# Nanobody design review: oyster cell division cycle protein 23 homolog

The target is cell division cycle protein 23 homolog isoform X2 from oysters (Ostreidae), possibly a single domain of it.

Target sequence: MKHFFLGHIYLELQLNEEGLKIYQHLMDKGFVKSSFIVSQVAMAYNNMREVYMTVNAFTELTKMDPNRLENMDYFSNTLYIKEMRADLAHLAHRCCDIDKYREETCVVIGKCE

Starting nanobody, numbered sequentially along the chain: QVQLVETGGGLVQTGGSLRLSCKASGRTDRIAAMGWFRQAPGKERDFVAKIRWGSGSTTYADSVKGRFTISRDNASNMVYLLMNNLKPEDTAVYYCAAREGFFGPLIEESDYDYWGQGTQVTVSS

Computed backbone of the complex, before any changes:
Amino acid sequence: MKHFFLGHIYLELQLNEEGLKIYQHLMDKGFVKSSFIVSQVAMAYNNMREVYMTVNAFTELTKMDPNRLENMDYFSNTLYIKEMRADLAHLAHRCCDIDKYREETCVVIGKCE
Amino acid sequence: QVQLVETGGGLVQTGGSLRLSCKASGRTDRIAAMGWFRQAPGKERDFVAKIRWGSGSTTYADSVKGRFTISRDNASNMVYLLMNNLKPEDTAVYYCAAREGFFGPLIEESDYDYWGQGTQVTVSS
């Protein structure tokens, strides 16, 4: 439990490597991952500009929480930078199906165009 | 499409040391962790050690804690297993393994996506 809060605090302080170590420790001790932890990992890699790991973590996040729109604008930006156009188009369709008027959806659609 | 090549195996006496090396080539930008497994004759492939690529965090099987050290070279996509105080029970084919995904404890054979061909380590009495 205390390691969970430390990971979150480190990421809020932009101590991305330390936060990732804490989440890795939790997983090595058998802690069940949650969409919150996965989202924090994705944002940590995004902050570190680790593009492939960012895509990997966000891809896991969308499998766990298929109706999630939170942070999908960051995911779309990463897909755009890597020129992953098919994946970006798929993300846009998913976001539109969830809520076409949400801010995140509008950003994702804009990245496709 | 990662290729793994192990080197450094051989014959060593009880109490001796060996260092195994594993070079990853190909699309290595996708690797999240690398590890070592070993298979003694007639047994399943058992976890030995792993290192997470981003953080450098390490995990060891209980049977090798304090004797084996896994490490990596930041620039060369190399992973090493330094094996000290070797025992006859450490005799096995040692396999390097690599994983693309961040999540999971990564202590099972099925957790890993790519495998080397193995290198024989034999510890004589």

All structures and binding changes here are computed predictions, and none is confirmed by measurement.

Round 1. In the Asp29Phe variant, predicted recognition of the target is poorer than in the starting design. The swap replaces an acidic side chain in the binder's CDR1 with an aromatic one. Neither version can be placed reliably on the target, so there are no contacts to explain the decline. The starting design remains the parent sequence, the best design so far.

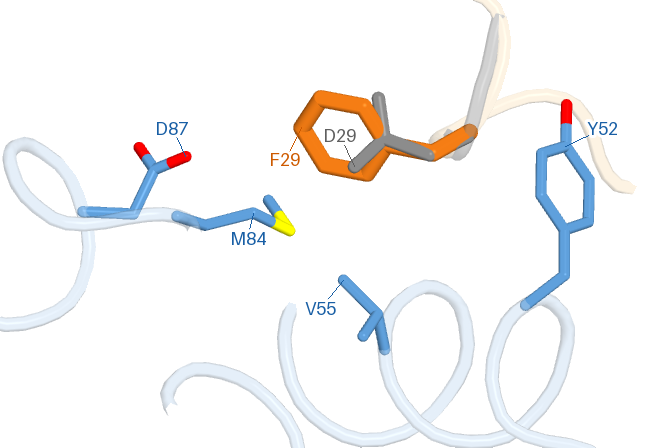
Asp29Phe near target Tyr52, Val55, Met84 and Asp87, with the old binder laid onto the new pose, the old side chain gray, the new one orange and target residues blue. Here and below, any dashes link polar atoms that lie close in one sampled model; a bond that most other predictions lack is treated as absent in the text.

Round 2. Gly54Ile with Phe103Pro yields a binder predicted to grip the target more firmly than the parent sequence does. A credible binding arrangement now emerges. In CDR2, Ile54 rests against target Leu20, Tyr45, Met48 and Glu50, a largely hydrophobic patch suited to a branched aliphatic side chain. In CDR3, Pro103 lies against target Glu60. This round cannot apportion the credit, and both swaps are carried forward.

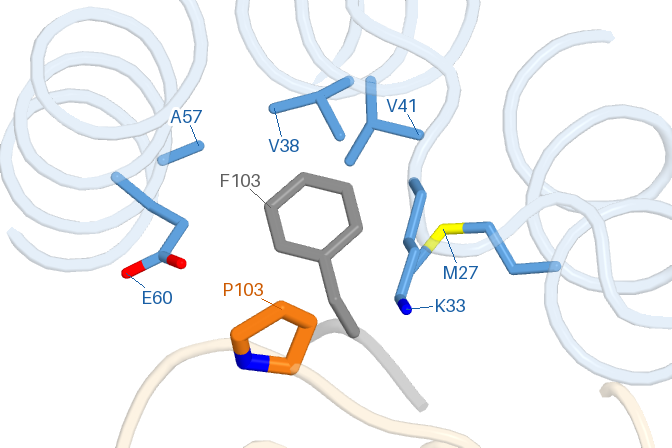
Phe103Pro with target Met27, Val38, Val41, Ala57 and Glu60.

Round 3. The pair Thr59Ser and Gly104Asn is predicted to hurt binding badly. In the parent sequence, Thr59 in CDR2 hydrogen-bonds to target Asp28, and Gly104 in CDR3 grazes target Val32. The variant has no dependable placement. Serine keeps the hydroxyl but lacks threonine's methyl, while asparagine adds bulk and restricts the backbone. Either could be responsible, and neither is kept.

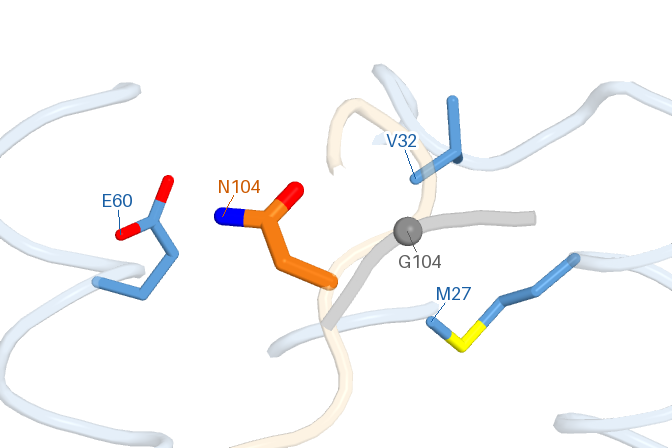
Gly104Asn with target Met27, Val32 and Glu60, the variant laid onto the earlier design's pose.

Round 4. Once Pro105Ile and Ile107Arg are in place, the binder is predicted to bind more tightly. Both sit in CDR3. Where Pro105 only brushes target Asp28, Ile105 settles against target Val32, a natural hydrophobic pairing. Position 107 makes no lasting contact with either side chain, and binder Phe102 loses a backbone hydrogen bond to target Asn56. The new packing is a plausible source of the gain, though an indirect effect of Arg107 is possible. Both swaps join the parent sequence.

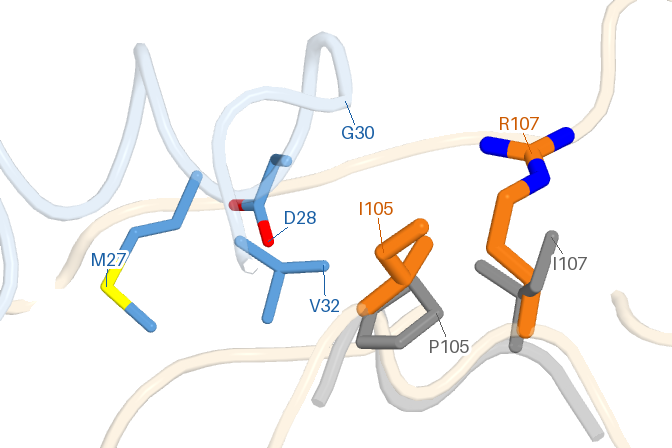
Pro105Ile and Ile107Arg with target Met27, Asp28, Gly30 and Val32.

Round 5. The binder bearing Ile54Gly falls far below the parent sequence in predicted binding. Ile54 covers target Leu20, Tyr45, Met48, Glu50 and Met53, and without its side chain the nanobody no longer docks convincingly. Because this reversal stands alone, it shows that the modelled interface depends on Ile54, probably as a hydrophobic anchor. Isoleucine stays.

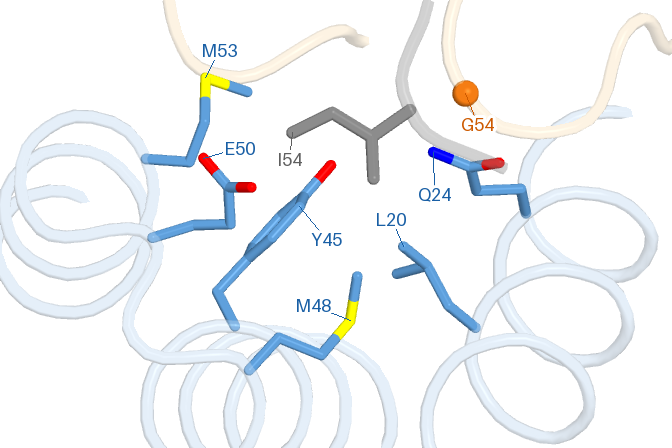
Ile54Gly with target Leu20, Gln24, Tyr45, Met48, Glu50 and Met53.

Round 6. Carrying Ser55Leu and Ile105Asp, the binder is expected to bind less well than the parent sequence. Ser55 in CDR2 lies against target Leu20 and Lys21 and hydrogen-bonds to target Gln24. Leucine extends to target Glu17 but cannot form that bond, and binder Ile54 loses target Leu20. Asp105 trades the packing against target Val32 for glancing contacts with Met27, Asp28 and Val32, putting a negative charge near an acidic residue. Both swaps may contribute, and both are dropped.

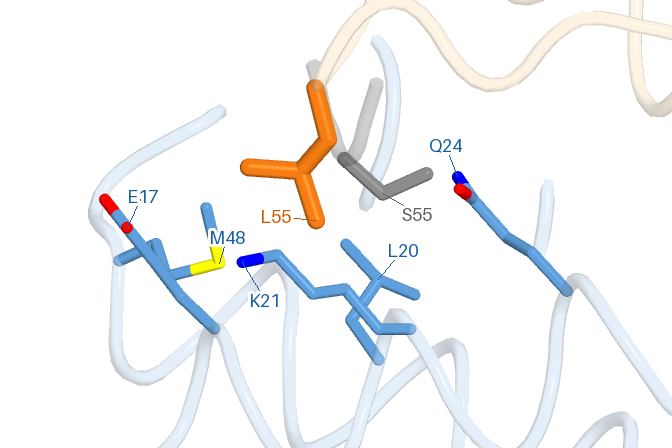
Ser55Leu with target Glu17, Leu20, Lys21, Gln24 and Met48.

Round 7. In the variant with Arg52Ser and Ser55Val, modelled recognition of the target is poorer. The binder's Arg52, in CDR2, leans on target Gln24 and forms a salt bridge with target Asp28. Serine keeps only the Gln24 contact. Val55 touches target Leu20, Lys21 and Gln24 without serine's hydrogen bond, and binder Ile54 again leaves Leu20. Binder Ser57 picks up Gln24 and a hydrogen bond to Asp28, and Ile105 reaches target Gly30, but these gains apparently fail to compensate. The parent sequence stands.

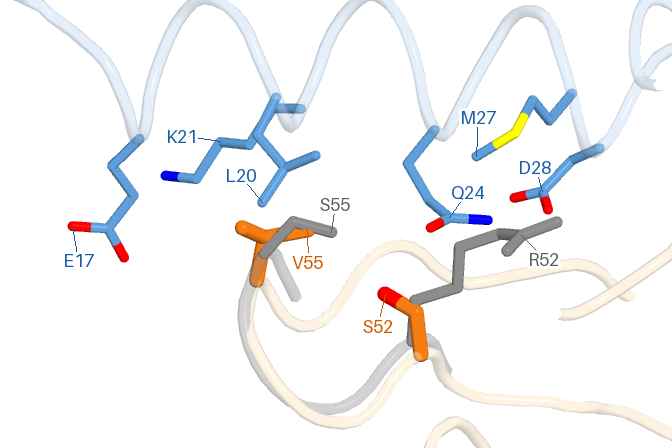
Ser55Val and Arg52Ser with target Leu20, Lys21, Gln24 and Asp28.

Round 8. Arg52Gly with Gly104Arg yields a binder predicted to hold the target less firmly. Gly52 gives up both target Gln24 and the salt bridge to target Asp28. Arg104 merely skims Gln24, Asp28 and Val32 on the target, much as glycine skims the latter two, so the relocated charge does not restore the bridge. Binder Ser57 gains Gln24, but Ile54 loses target Leu20, Ser55 its hydrogen bond, and Phe102 its packing against target Asn56. Neither swap is retained.

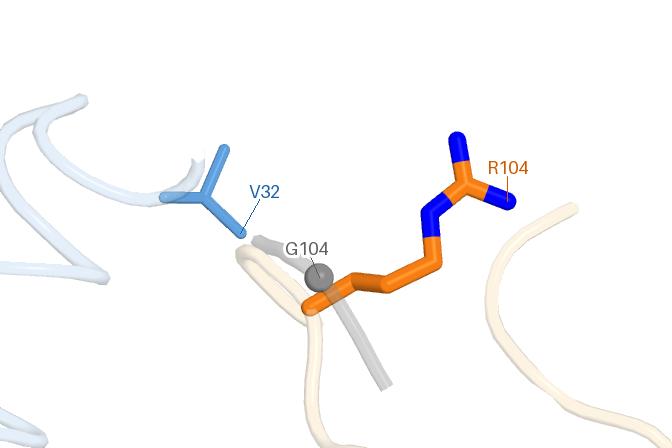
Gly104Arg beside target Val32.

Round 9. The pair Phe102Ile and Arg107Ile is predicted to weaken binding sharply. Phe102 in CDR3 nestles among target Met27, Val38, Val41, Asn56, Ala57 and Glu60. The variant docks differently, with Ile102 only lightly touching target Asn56 and Met84, while position 107 still has no stable partner. Isoleucine probably cannot fill the space as the broad aromatic ring does, although the reversal at 107 may also matter. The parent sequence is unchanged.

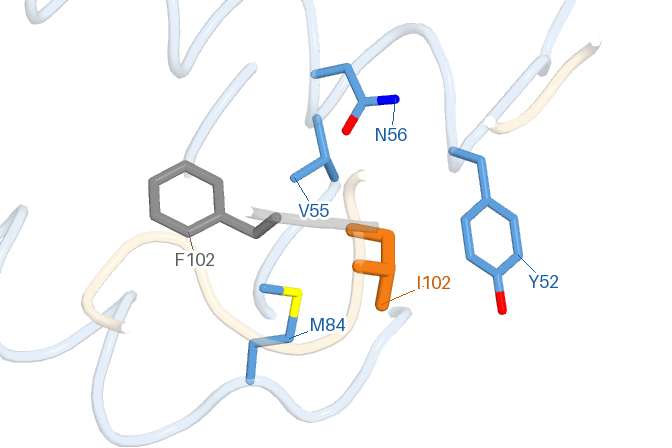
Phe102Ile with target Tyr52, Val55, Asn56 and Met84, the old binder laid onto the new pose.

Round 10. Once Arg52Phe and Gly101Ser are in place, the binder is predicted to bind more loosely. Phe52 still meets target Gln24 but offers no polar group to target Asp28, which suggests that bulk alone cannot replace arginine. In CDR3, Gly101 brushes target Tyr52, Met53 and Asn56, whereas serine brushes only Asn56. Binder Ile54 also loses target Leu20, and Ser55 loses target Lys21. The two effects cannot be separated, and both swaps are discarded.

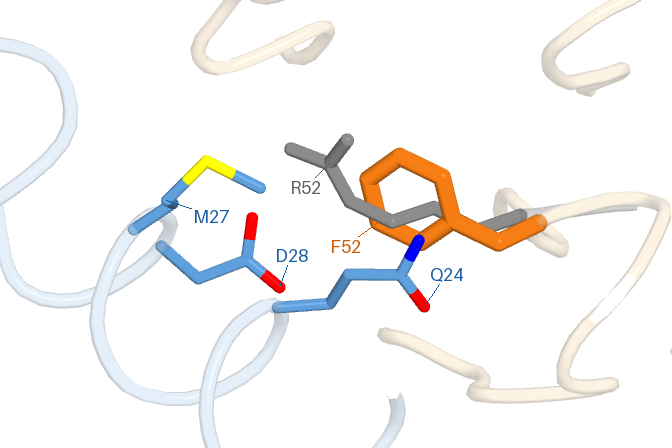
Arg52Phe with target Gln24, Met27 and Asp28.

Round 11. The binder bearing Ser55Val and Phe102Ala underperforms the parent sequence in predicted binding. Val55 contacts target Glu17, Leu20 and Lys21 but forfeits the hydrogen bond to Gln24. Of the target residues surrounding the phenylalanine ring, Ala102 retains only Glu60. Binder Pro103 takes up target Met27 and Ala57, and this partial refilling may explain why the decline is milder than in round 9. Neither swap goes forward.

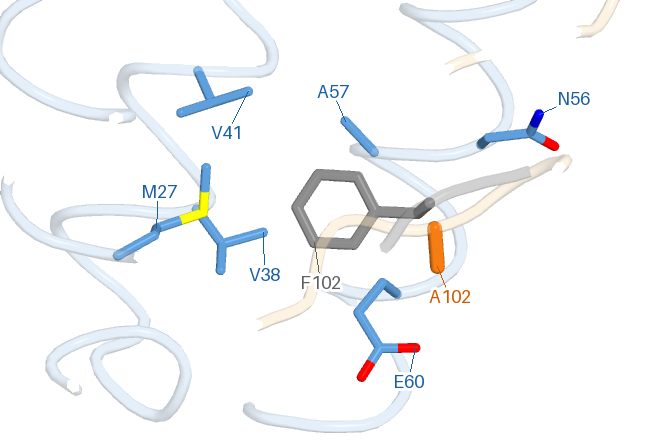
Phe102Ala with target Met27, Val38, Val41, Asn56, Ala57 and Glu60.

Round 12. Carrying Ile31Val and Ala32Val, the binder is expected to bind far worse than the parent sequence. Both CDR1 positions face target Met53, which Ile31 touches faintly and Ala32 more closely. One side chain shrinks and the other grows, and the variant cannot be positioned with confidence. The fit around Met53 may be exacting, but this pair does not reveal which swap disturbs it. Both are rejected.

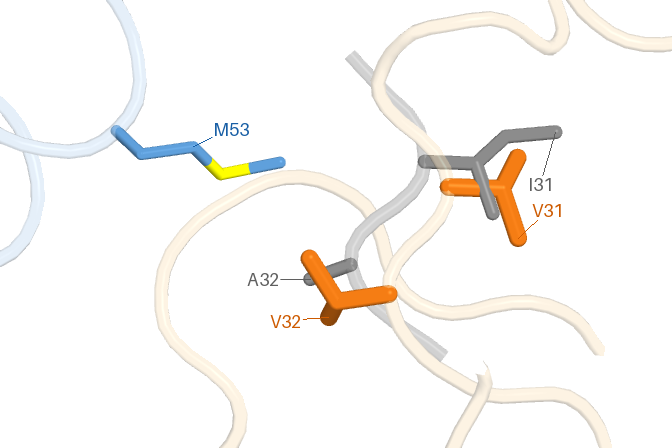
Ala32Val and Ile31Val beside target Met53.

Round 13. In the Arg52His variant, predicted recognition of the target is about the same. Histidine keeps the contact with target Gln24 and replaces the salt bridge to target Asp28 with a hydrogen bond, while binder Phe102 loses target Val41. Serine, glycine and phenylalanine at 52 all fail to engage Asp28 and all appear in poorer pairs. The likely requirement is therefore a polar group that reaches Asp28, with a full charge optional. Without a clear gain, Arg52 stays.

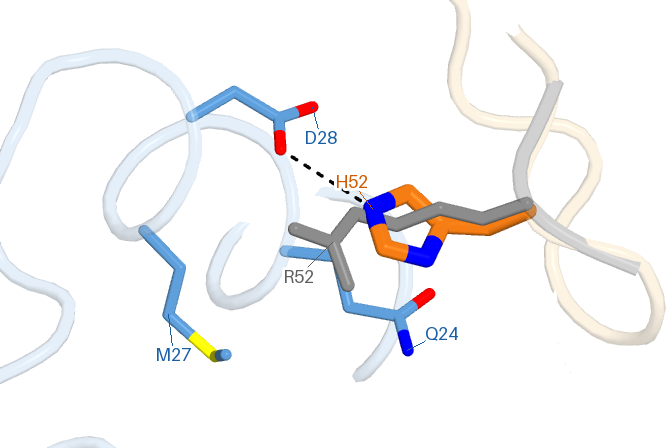
Arg52His with target Gln24, Met27 and Asp28.

Round 14. Ile54Leu with Gly101Tyr yields a binder with a much weaker predicted grip than the parent sequence. No reliable complex emerges. Leucine is as hydrophobic as isoleucine but branches farther from the backbone, so it may fit poorly among target Leu20, Tyr45, Met48, Glu50 and Met53. Tyrosine adds a large ring where glycine passes close to target Tyr52, Met53 and Asn56. Either could be at fault, and neither is kept.

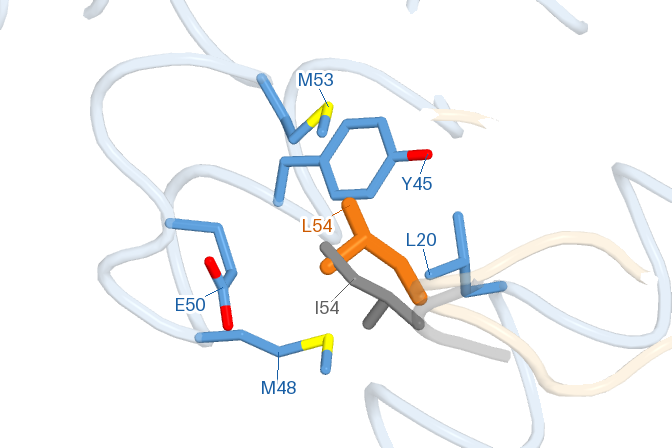
Ile54Leu with target Leu20, Tyr45, Met48, Glu50 and Met53, the variant laid onto the earlier design's pose.

Round 15. The pair Ser55Tyr and Gly56Arg is predicted to damage binding severely. In the parent sequence, Ser55 fits against target Leu20 and Lys21 while bonding to Gln24, and the binder's Gly56 just reaches Lys21. With both enlarged, the placement becomes uncertain. Crowding of the CDR2 turn and repulsion between arginine and target Lys21 are both plausible causes. The small residues stay.

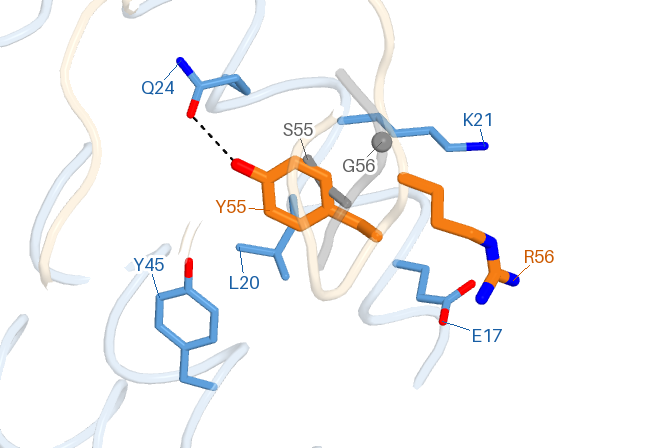
Ser55Tyr and Gly56Arg with target Glu17, Leu20, Lys21, Gln24 and Tyr45.

Round 16. Once Arg30Lys is in place, the binder is predicted to bind more loosely. Both side chains lie against target Tyr52 from CDR1, and the only contact lost is between binder Phe102 and target Val41. The contacts explain little here, though arginine's flat guanidinium group may suit the tyrosine ring better than lysine's amine does. Arg30 is retained.

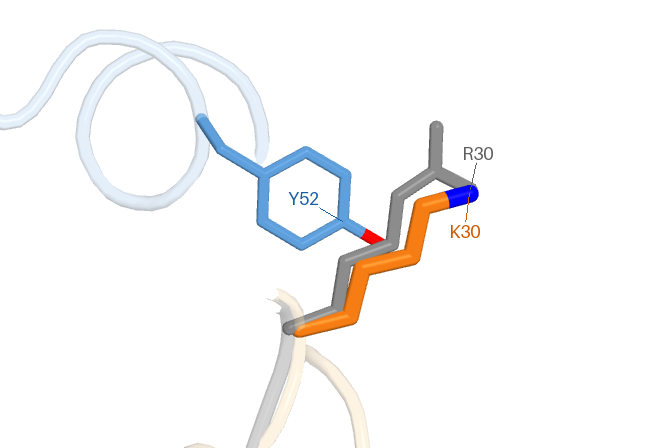
Arg30Lys beside target Tyr52.

Round 17. The binder bearing Pro103Leu outperforms the parent sequence in predicted binding. Pro103 makes only slight contact with target Met27, whereas leucine reaches target Val32 and Glu60. Binder Phe102 gains target Tyr45 and recovers its backbone hydrogen bond to target Asn56, and Ile105 gains target Gly30. Leucine probably helps both by adding nonpolar surface and by freeing the backbone from proline's ring, letting CDR3 seat more fully. The swap enters the parent sequence.

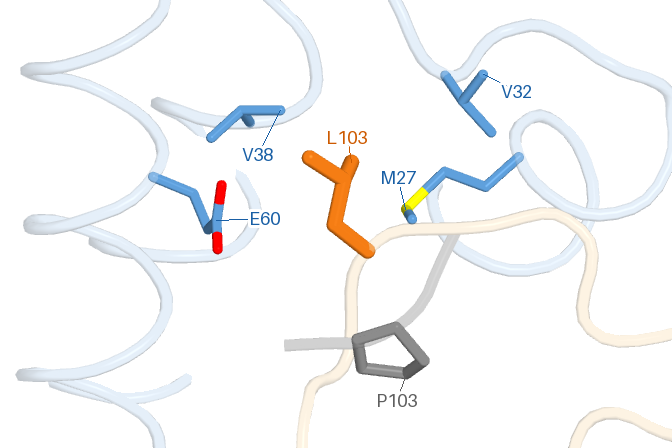
Pro103Leu with target Met27, Val32, Val38 and Glu60.

Round 18. Carrying Ala32Val, the binder is expected to bind far worse than the parent sequence. Valine contacts target Met53 just as alanine does, so the contacts do not account for the drop. Its extra branching may crowd the interface or distort CDR1. The swap is harmful by itself here, which makes it a likely contributor in round 12. Alanine stays.

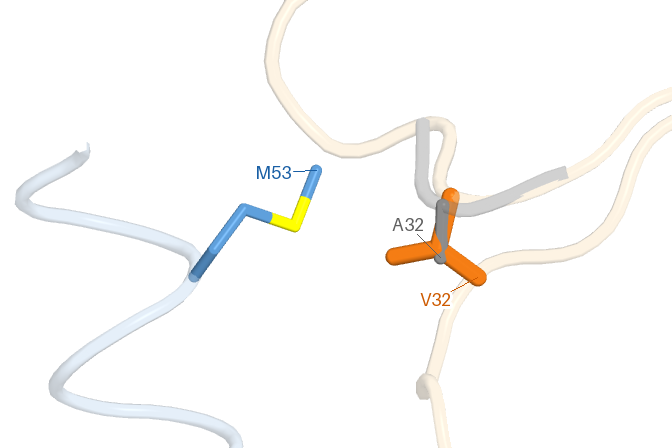
Ala32Val beside target Met53.

The best design overall is the round 17 variant, which differs from the start by Gly54Ile, Phe103Leu, Pro105Ile and Ile107Arg. Its predicted binding is far better than the starting design's, although the modelled interface is only moderately confident.

Final sequence: QVQLVETGGGLVQTGGSLRLSCKASGRTDRIAAMGWFRQAPGKERDFVAKIRWISGSTTYADSVKGRFTISRDNASNMVYLLMNNLKPEDTAVYYCAAREGFLGILREESDYDYWGQGTQVTVSS

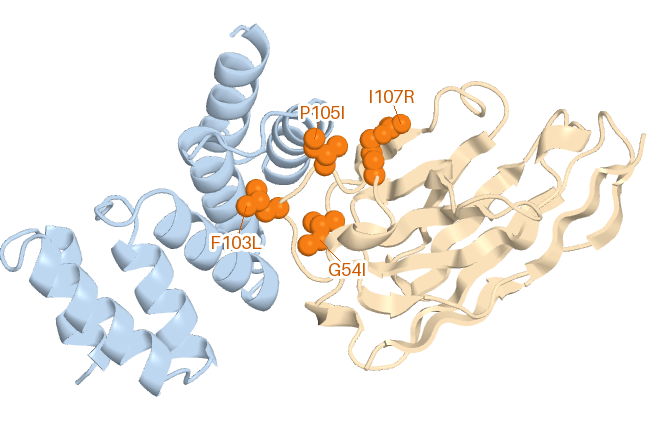
The whole final complex, with the target pale blue, the binder pale orange and side chains that differ from the start as orange spheres.

Against this target, the predictions favor hydrophobic anchors in CDR2 and CDR3. Binder Ile54 covers the target's Leu20, Tyr45, Met48 and Met53 patch, and Phe102 supplies an aromatic ring among target Met27, Val38, Val41 and Ala57. The evidence for Ile54 is direct, while that for Phe102 comes from paired swaps. Leucine is preferred to proline at binder position 103, beside target Val32 and Glu60. Ile105 finishes against target Asp28 and Gly30, and Arg107 has no demonstrated role.

The predictions also favor polar partners for target Asp28, which forms salt bridges with binder Lys50 and Arg52 and a hydrogen bond with Thr59. Histidine serves about as well at 52. Binder Ser55 offers a small hydrogen-bonding side chain to target Gln24, and framework Arg72 pairs with target Glu17, though neither Arg72 nor Lys50 is varied here. In CDR1, arginine is favored at 30 against target Tyr52, and alanine at 32 against target Met53.

The clearest things to avoid in the binder are glycine at 54, valine at 32 and lysine at 30, each predicted to weaken binding on its own. Paired swaps argue more tentatively against removing the ring at 102, leaving position 52 unable to bond to target Asp28, placing an acid at 105, or enlarging Ser55 and the glycines at 56, 101 and 104.